# Nanobody mutations at the surface of a DUF669 domain-containing protein

Target, a DUF669 domain-containing protein: MVLLPKVFVPSEAETSSFDPIPAGWYEAEIIKSALKDTNDKQGKYISFVFRVLDGEHKSRQIFANLNIVNKSEIAVKIANGDLKAICKAVGLNEDEELEDTVDLHNIPMAIKVTVKAETAQWPAKNEIKGYKSLDDSPLD

Starting nanobody: QVQLQESGGGLVQAGGSLRLSCAASGSISSAKRMGWYRQAPGKQREFVAISRKSNIDSAGSVKGRFTISRDNAKNTVYLQMNSLEPEDTAVYYCNVMLGSKEYWGQGTQVTVSA

Co-folded model of the target and the binder:
């Protein structure tokens, strides 16, 4: 027997929505990162969680996975380019070593968010297609 | 395990200055990153200033007015705040990264009156 902490009326409850946020540039920061193995153990990626800091969609979280070790040379090149852009966006100079992704946390940047259309298997979702310093361009 | 304790907050008139201190319970000489953040009532914590080996930067709203520094012999991080405005009123937190760990202080209140 499970007693609810308060009366639950199904018709009064709202369903949650995970609709993507509109495409555009957002002020955001990294709040979590981890280095992970791919499912087949043949590669590694950095999992980033970004949190939107301002505007209508404040507090929304968007994930980015950077395939820094992958059999696809193109995937690695894209991931390295994205990581370089993130480092620059948070003020890490090109010559500075990044030893731990925690160094990237909690520093505001601009992220370019897009909407990847739904497929038969997956709903529409947000992706991040660019990273830059807030000093380089104001957000509109 | 390192503990951080901020001090030096208080009430100040607009246009005034304060220096915040953040005392660390252990050595910070190897810290890769130091920072200051602030949180006003009812708002999310926001970035104020950061110092790295090769770079010092600050939020646009405080650029030119606030300066982060450190004294490794005293294991202390500082925030010099000049030309204070009422909008700078917040609890200020220091943040230090040592190795793979981020450390946060308990906060100190800064109140800027018109």

The site combines the target's nonpolar V90, L92, V102, I107 and P108 with the acidic E96, E99, D100, D103 and D135. The nanobody meets it with all three CDRs and part of its framework. Its Y37 and F47 rest on target N106 and P108, while its K32 and K63 form salt bridges with target E99 and D135.

All structures and outcomes here are computed, with no binding measurement behind them. Numbering is sequential along each chain and follows no antibody scheme. Mutations are always in the nanobody, and each variant is compared with its parent, the best design up to that point.

## N55L

N55, in CDR2, only grazes target G91. With leucine there, the predicted effect is negative, and the model cannot place the nanobody reliably. So faint an original contact does little to explain this, though a greasy side chain may suit the exposed target backbone poorly. The starting design remains the parent.

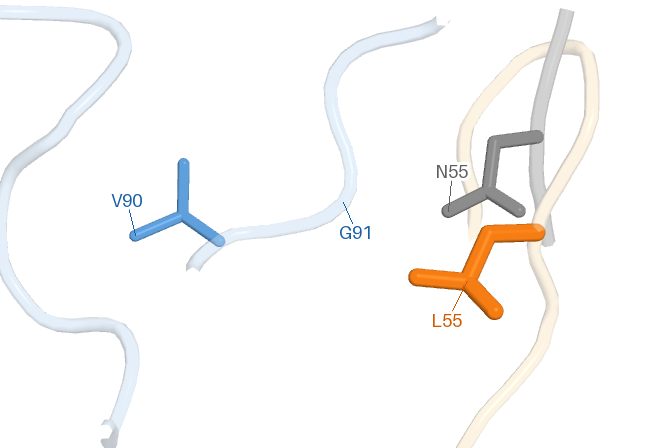
N55L beside target V90 and G91, with the old side chain gray, the new one orange and target residues blue. Dashes in these pictures mark polar contacts in a single prediction; some don't hold up in repeat predictions, and the text doesn't count them.

## I50M + R52Y + S54G

All three positions are in CDR2. I50 lies against target I107. R52 rests on target L92 and holds D103 through a salt bridge and a backbone hydrogen bond, while S54 touches target N93 and hydrogen-bonds to E96.

The modelled interface deteriorates sharply, and the variant is dropped. No dependable pose emerges. Giving up two polar anchors at once is a plausible cause, but no single mutation can be blamed.

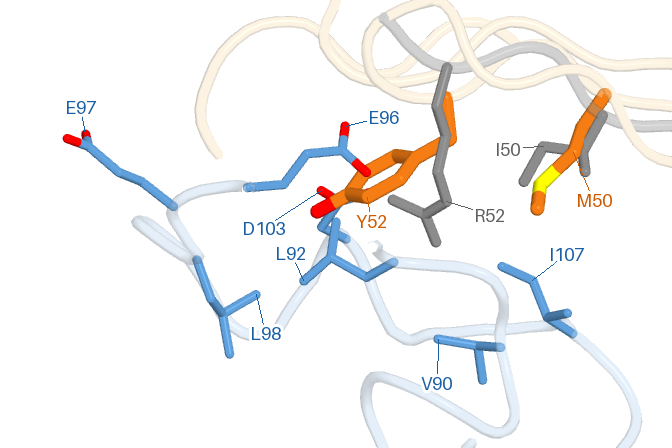
R52Y and I50M laid onto the parent's pose, near target L92, D103 and I107.

## M97I

In CDR3, M97 packs against target V102 and D103. Isoleucine has a strongly positive predicted effect, and this variant becomes the parent. I97 keeps only the V102 contact, so the gain does not come from touching more of the target. A shorter, less flexible side chain may fit the valine better or steady the base of the loop.

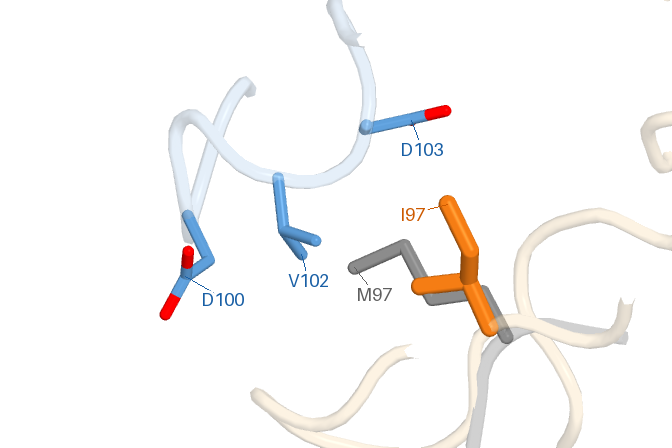
M97I with target D100, V102 and D103.

## I97A + S100Y + E102I

These CDR3 positions surround target V102. Nanobody I97 and E102 both pack on it, E102 also hydrogen-bonds to target N106, and S100 brushes target D100 and V102.

The predicted effect is strongly negative, so the parent stays. The complex has no reliable arrangement. Alanine offers less packing surface, isoleucine cannot make the glutamate's hydrogen bond, and tyrosine needs more room than serine; any of these could contribute.

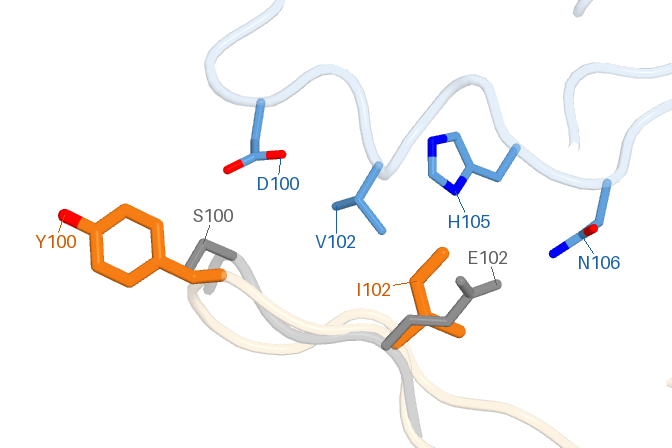
E102I and S100Y superimposed on the parent's pose, with target D100, V102, H105 and N106.

## R33K + S54R

R33, in CDR1, hydrogen-bonds to the backbone of target D103 and H105 and leans on I107. S54 contacts target N93 and E96.

Here the modelled interface deteriorates badly, with no trustworthy pose, and neither mutation is kept. Arginine at 54 might complement target E96 in charge yet be too large for the position. Lysine at 33 keeps the charge but has fewer hydrogen-bond donors. The two effects cannot be separated.

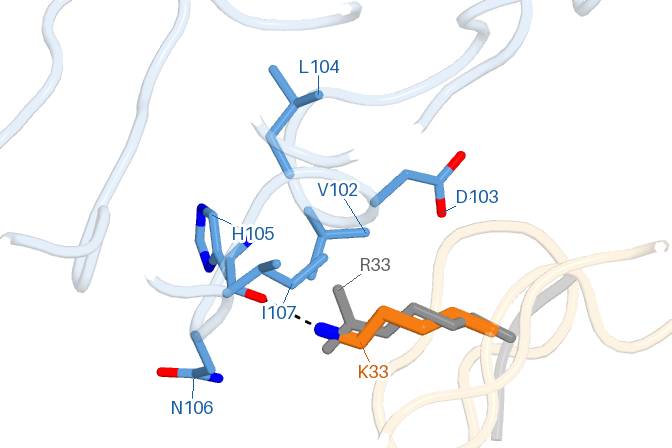
R33K near target D103, H105 and I107.

## S54T + E102F

S54 supplies a hydrogen bond to target E96, and nanobody E102 supplies one to target N106 while touching V102. The pair of mutations has a large negative predicted effect and is discarded. The model finds no convincing placement. Threonine retains a hydroxyl, whereas phenylalanine replaces a hydrogen-bonding group with a bulky ring, so E102F is the likelier culprit, though it is not tested alone.

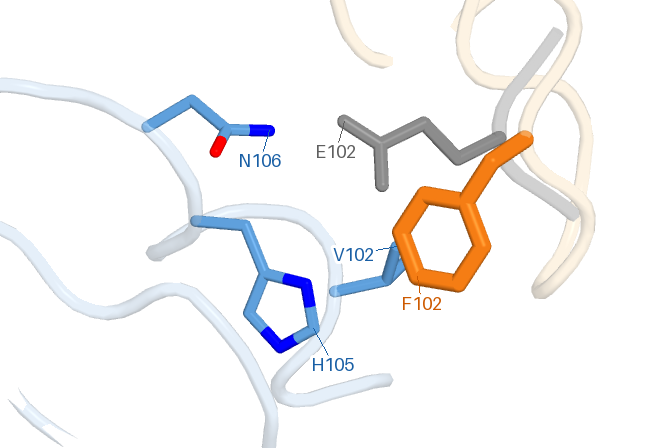
E102F overlaid on the parent's pose beside target V102, H105 and N106.

## N55I

In the current parent, N55 hydrogen-bonds to the backbone of target G91. Isoleucine makes the modelled interface deteriorate severely, and asparagine stays.

I55 merely skims target G91 and N93. Its neighbours suffer too: R52 loses its salt bridge and hydrogen bond to target D103, and S54 its bond to E96. A branched, nonpolar residue here seems to unsettle the wider CDR2 loop.

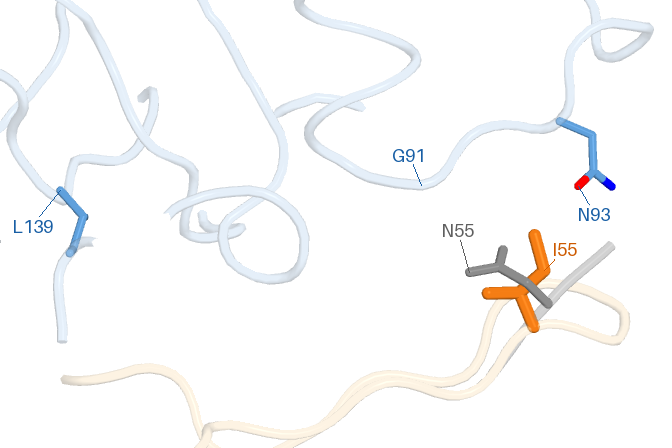
N55I with target G91, N93 and L139.

## R33L + I97Y + S100N

R33 binds the target backbone at D103 and H105 and touches I107. I97 sits on target V102, and S100 lightly meets target D100 and V102.

For this combination the predicted effect is heavily negative, and the parent is unchanged. No pose can be trusted. Leucine cannot reproduce the arginine's hydrogen bonds, and tyrosine may crowd target V102, but their shares are unknown.

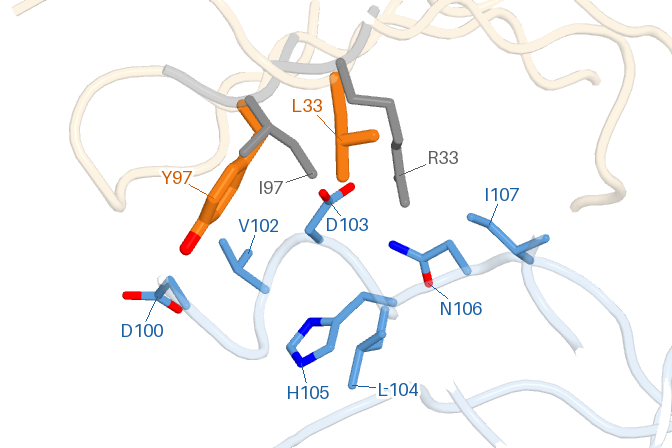
R33L and I97Y placed on the parent's pose, among target V102, D103, H105 and I107.

## S54D + S100L

S54 touches target N93 and hydrogen-bonds to E96; S100 has only glancing contact with target D100 and V102. The modelled interface deteriorates greatly and the variant is set aside, lacking a reliable pose. Aspartate would bring a negative charge up to target E96, and leucine a nonpolar group near target D100. Either mismatch could be responsible.

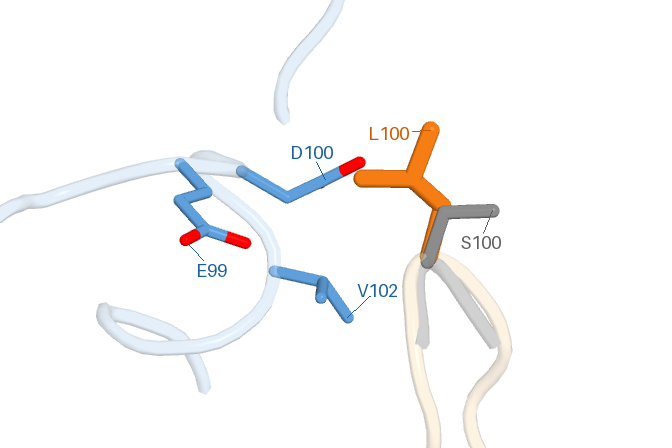
S100L laid onto the parent's pose near target E99, D100 and V102.

## S54T + N55S + D57K

Within CDR2, S54 contacts target N93 and E96, N55 bonds to the backbone of target G91, and D57 sits near the like charge of target D135. The predicted effect is positive, and all three mutations enter the parent.

T54 hydrogen-bonds to target N93, D95 and E96, while S55 keeps the G91 bond and adds bonds to E96. K57 forms a salt bridge with target D135, hydrogen-bonds to S133 and lies along V90 and I107. Nanobody R52 gains contacts as well. Turning repulsion into attraction and extending the hydrogen-bond network both plausibly help, but the credit is shared. Threonine at 54 is evidently acceptable in this setting.

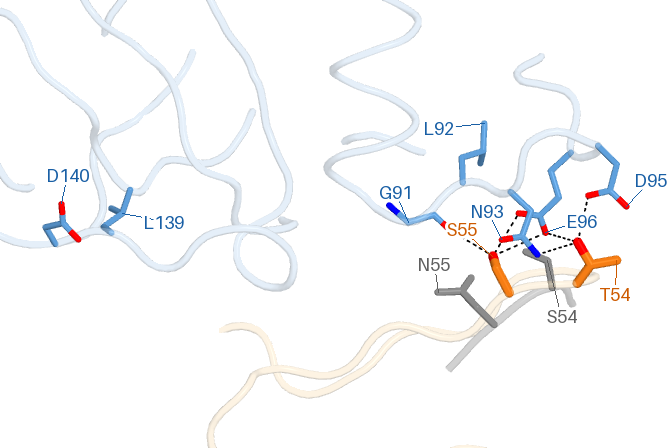
S54T and N55S with target G91, N93, D95 and E96.

## I50Y + I97F + S100K

I50 packs on target I107 and I97 on target V102, while S100 now hydrogen-bonds to target D100. The modelled interface deteriorates markedly, so none of these mutations is retained.

Y50 adds bonds to the backbone of target V90 and G91, and F97 touches both V102 and D103. However, K100 gives up the D100 bond and scarcely reaches target E99, and nanobody R52 loses contacts with target G91, E96 and D103. The larger side chains may make their own contacts at a neighbour's expense.

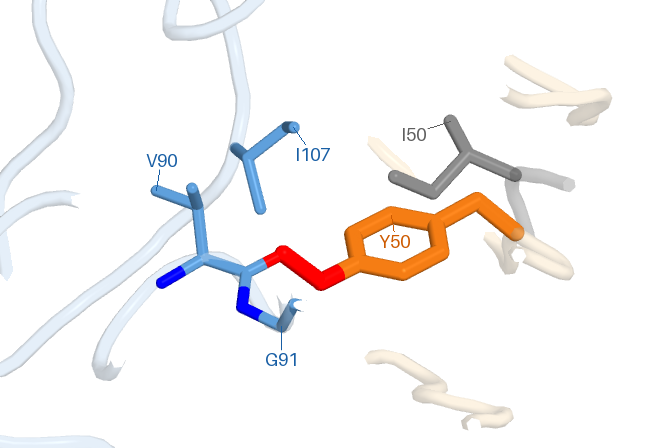
I50Y beside target V90, G91 and I107.

## K53G + T54S

In CDR2, the backbone of K53 hydrogen-bonds to target E96, and T54 bonds to target N93, D95 and E96. This pair has a negative predicted effect and is not carried forward.

Neither new residue holds a stable contact, and R52 and S55 both lose their bonds to target G91. Since serine still has a hydroxyl, the flexibility of glycine may be what loosens the loop, although neither change is isolated.

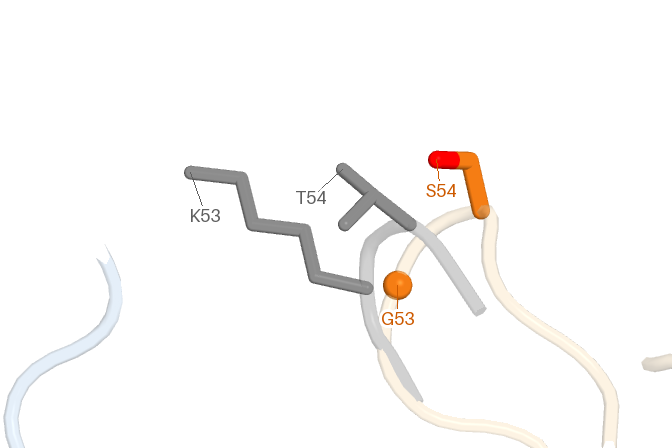
T54S and K53G with the parent laid onto the new pose, where no target residue is close enough to be drawn.

## R52Y + I97H

R52 hydrogen-bonds to the backbone of target V90, G91 and D103, packs on L92, E96 and D103, and forms a salt bridge with D103. I97 touches target V102. With both replaced, the modelled interface improves, and this variant is the new parent.

Y52 lies on target L92 and D103 and bonds to the backbone of target E97. H97 keeps the V102 contact and hydrogen-bonds to D103. Nanobody K32, R33 and K53 gain packing, while Q44, K53 and T54 each lose a hydrogen bond. Histidine may compensate for the arginine's lost hold on D103, which could help explain why R52Y fares better here than alongside I50M + S54G.

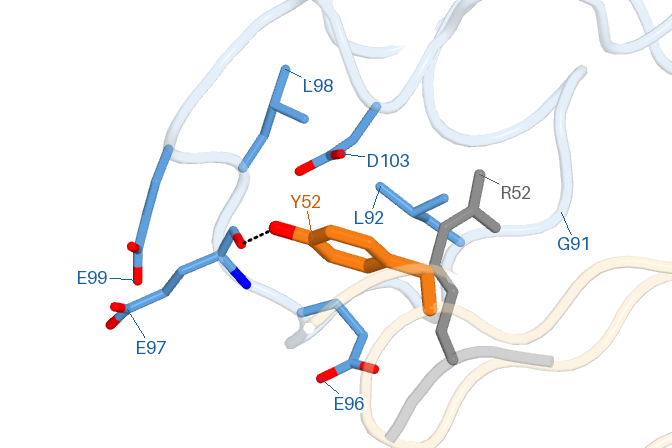
R52Y among target L92, E96, E97 and D103.

## Y52H

Y52 rests on target L92 and D103 and reaches the backbone of target E97. The predicted effect of histidine is about neutral, and tyrosine is kept. H52 preserves the packing and trades the E97 bond for bonds to target E96 and D103, while K53 regains its backbone bond to E96. Either polar ring appears to serve.

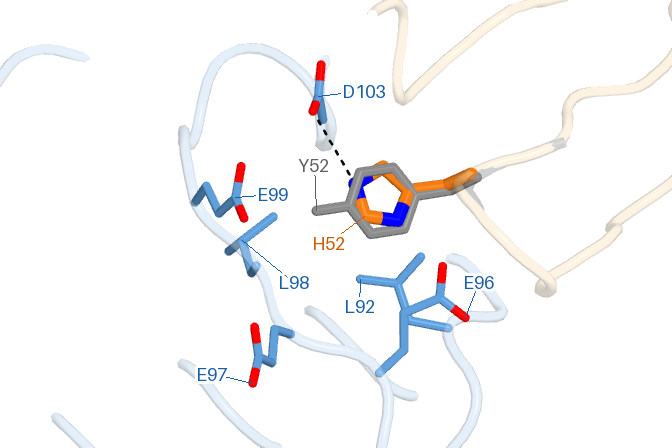
Y52H with target L92, E96, E97 and D103.

## R33L + K53R

R33 bonds to the backbone of target D103 and H105 and packs on D103 and I107. K53 touches target E96, bonds to the backbone of E97 and forms a salt bridge with E99.

The predicted effect is strongly negative, leaving the parent in place, and the model settles on no dependable pose. K53R preserves the charge, so suspicion falls mainly on R33L, which also featured in an earlier large setback.

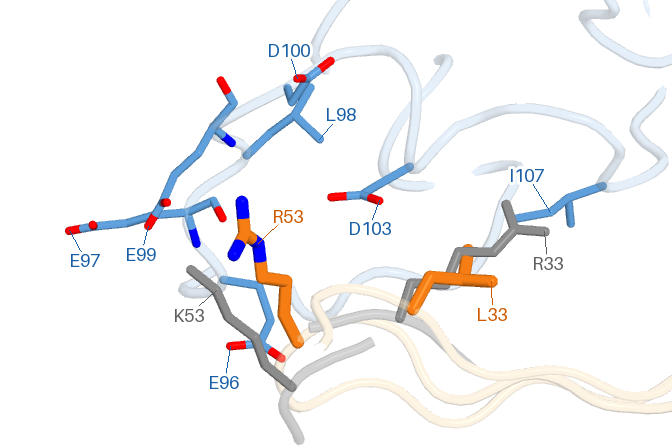
R33L and K53R superimposed on the parent's pose, near target E96, E99, D103 and I107.

## S55L

S55 packs on target L92 and hydrogen-bonds to N93 and E96. On changing it to leucine, the modelled interface deteriorates, so serine stays. L55 packs only on target G91, and despite small gains elsewhere, Y52 loses its bond to target E97 and K32 and F47 lose packing. As with N55L and N55I, a larger nonpolar side chain appears ill suited to this position.

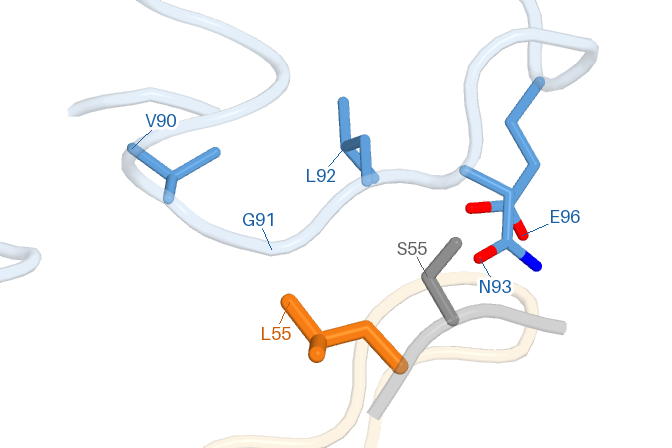
S55L beside target G91, L92, N93 and E96.

## G99F

Nanobody G99, in CDR3, is only just in touch with target D100 and V102. Phenylalanine leaves the modelled interface essentially unchanged and is not adopted. The ring makes no lasting target contact, which suggests that it points away from the site.

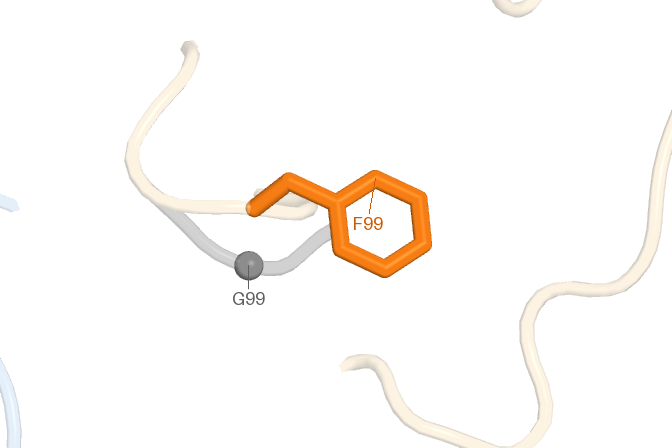
G99F, with no target residue near enough to be drawn.

## R33K + Y52F + T54S

R33 holds the target backbone at D103 and H105, Y52 packs on target L92 and D103 and bonds to the E97 backbone, and T54 bonds to target N93 and E96. The predicted effect is large and negative, so the parent stands.

K33 and S54 keep their predecessors' contacts. F52 loses the E97 bond but spreads onto target V90 and I107. Among other shifts, K53 loses its salt bridge to target E99, and F47 and S55 lose their packing on I107 and L92, respectively. The lost polar links may matter, but the contacts do not fully explain a drop this large.

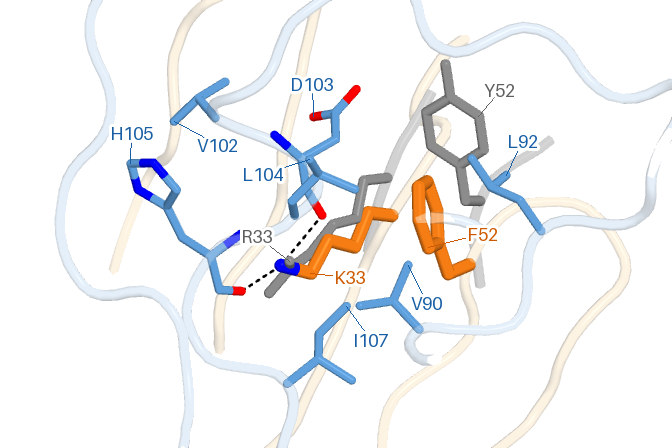
Y52F and R33K among target V90, L92, D103, H105 and I107.

## The resulting design and what the target asks for

The best design overall carries R52Y + S54T + N55S + D57K + M97H. Its modelled interface is confidently placed and greatly improved over the start.

Final nanobody: QVQLQESGGGLVQAGGSLRLSCAASGSISSAKRMGWYRQAPGKQREFVAISYKTSIKSAGSVKGRFTISRDNAKNTVYLQMNSLEPEDTAVYYCNVHLGSKEYWGQGTQVTVSA

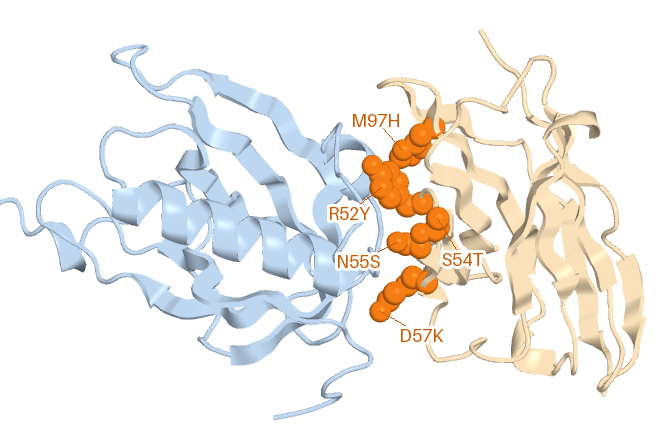
The whole final complex, with the target pale blue, the nanobody pale orange and side chains that differ from the start as orange spheres.

The predictions favor a CDR2 rich in hydrogen-bonding groups. That means a polar ring, tyrosine or histidine, at 52 against target L92 and D103, and small hydroxyl residues at 54 and 55 facing target N93 and E96. Lysines at nanobody 32 and 53 pair with target E99, and those at 57 and 63 with target D135.

They also favor keeping nanobody R33 on the target backbone at D103 and H105, with Y37 on target N106 and F47 and I50 on target I107. In CDR3, position 97 suits a medium-sized residue against target V102: isoleucine or, together with Y52, a histidine that also bonds to D103. Nanobody S100 and E102 add hydrogen bonds to target D100, H105 and N106.

The clearest thing to avoid is leucine or isoleucine at 55, while extra bulk at nanobody 99 brings no predicted benefit. Every variant that alters nanobody R33, I50, S100 or E102, or puts a large aromatic residue at 97, fares much worse in the models. Those changes always come with others, so they warrant caution without being individually ruled out.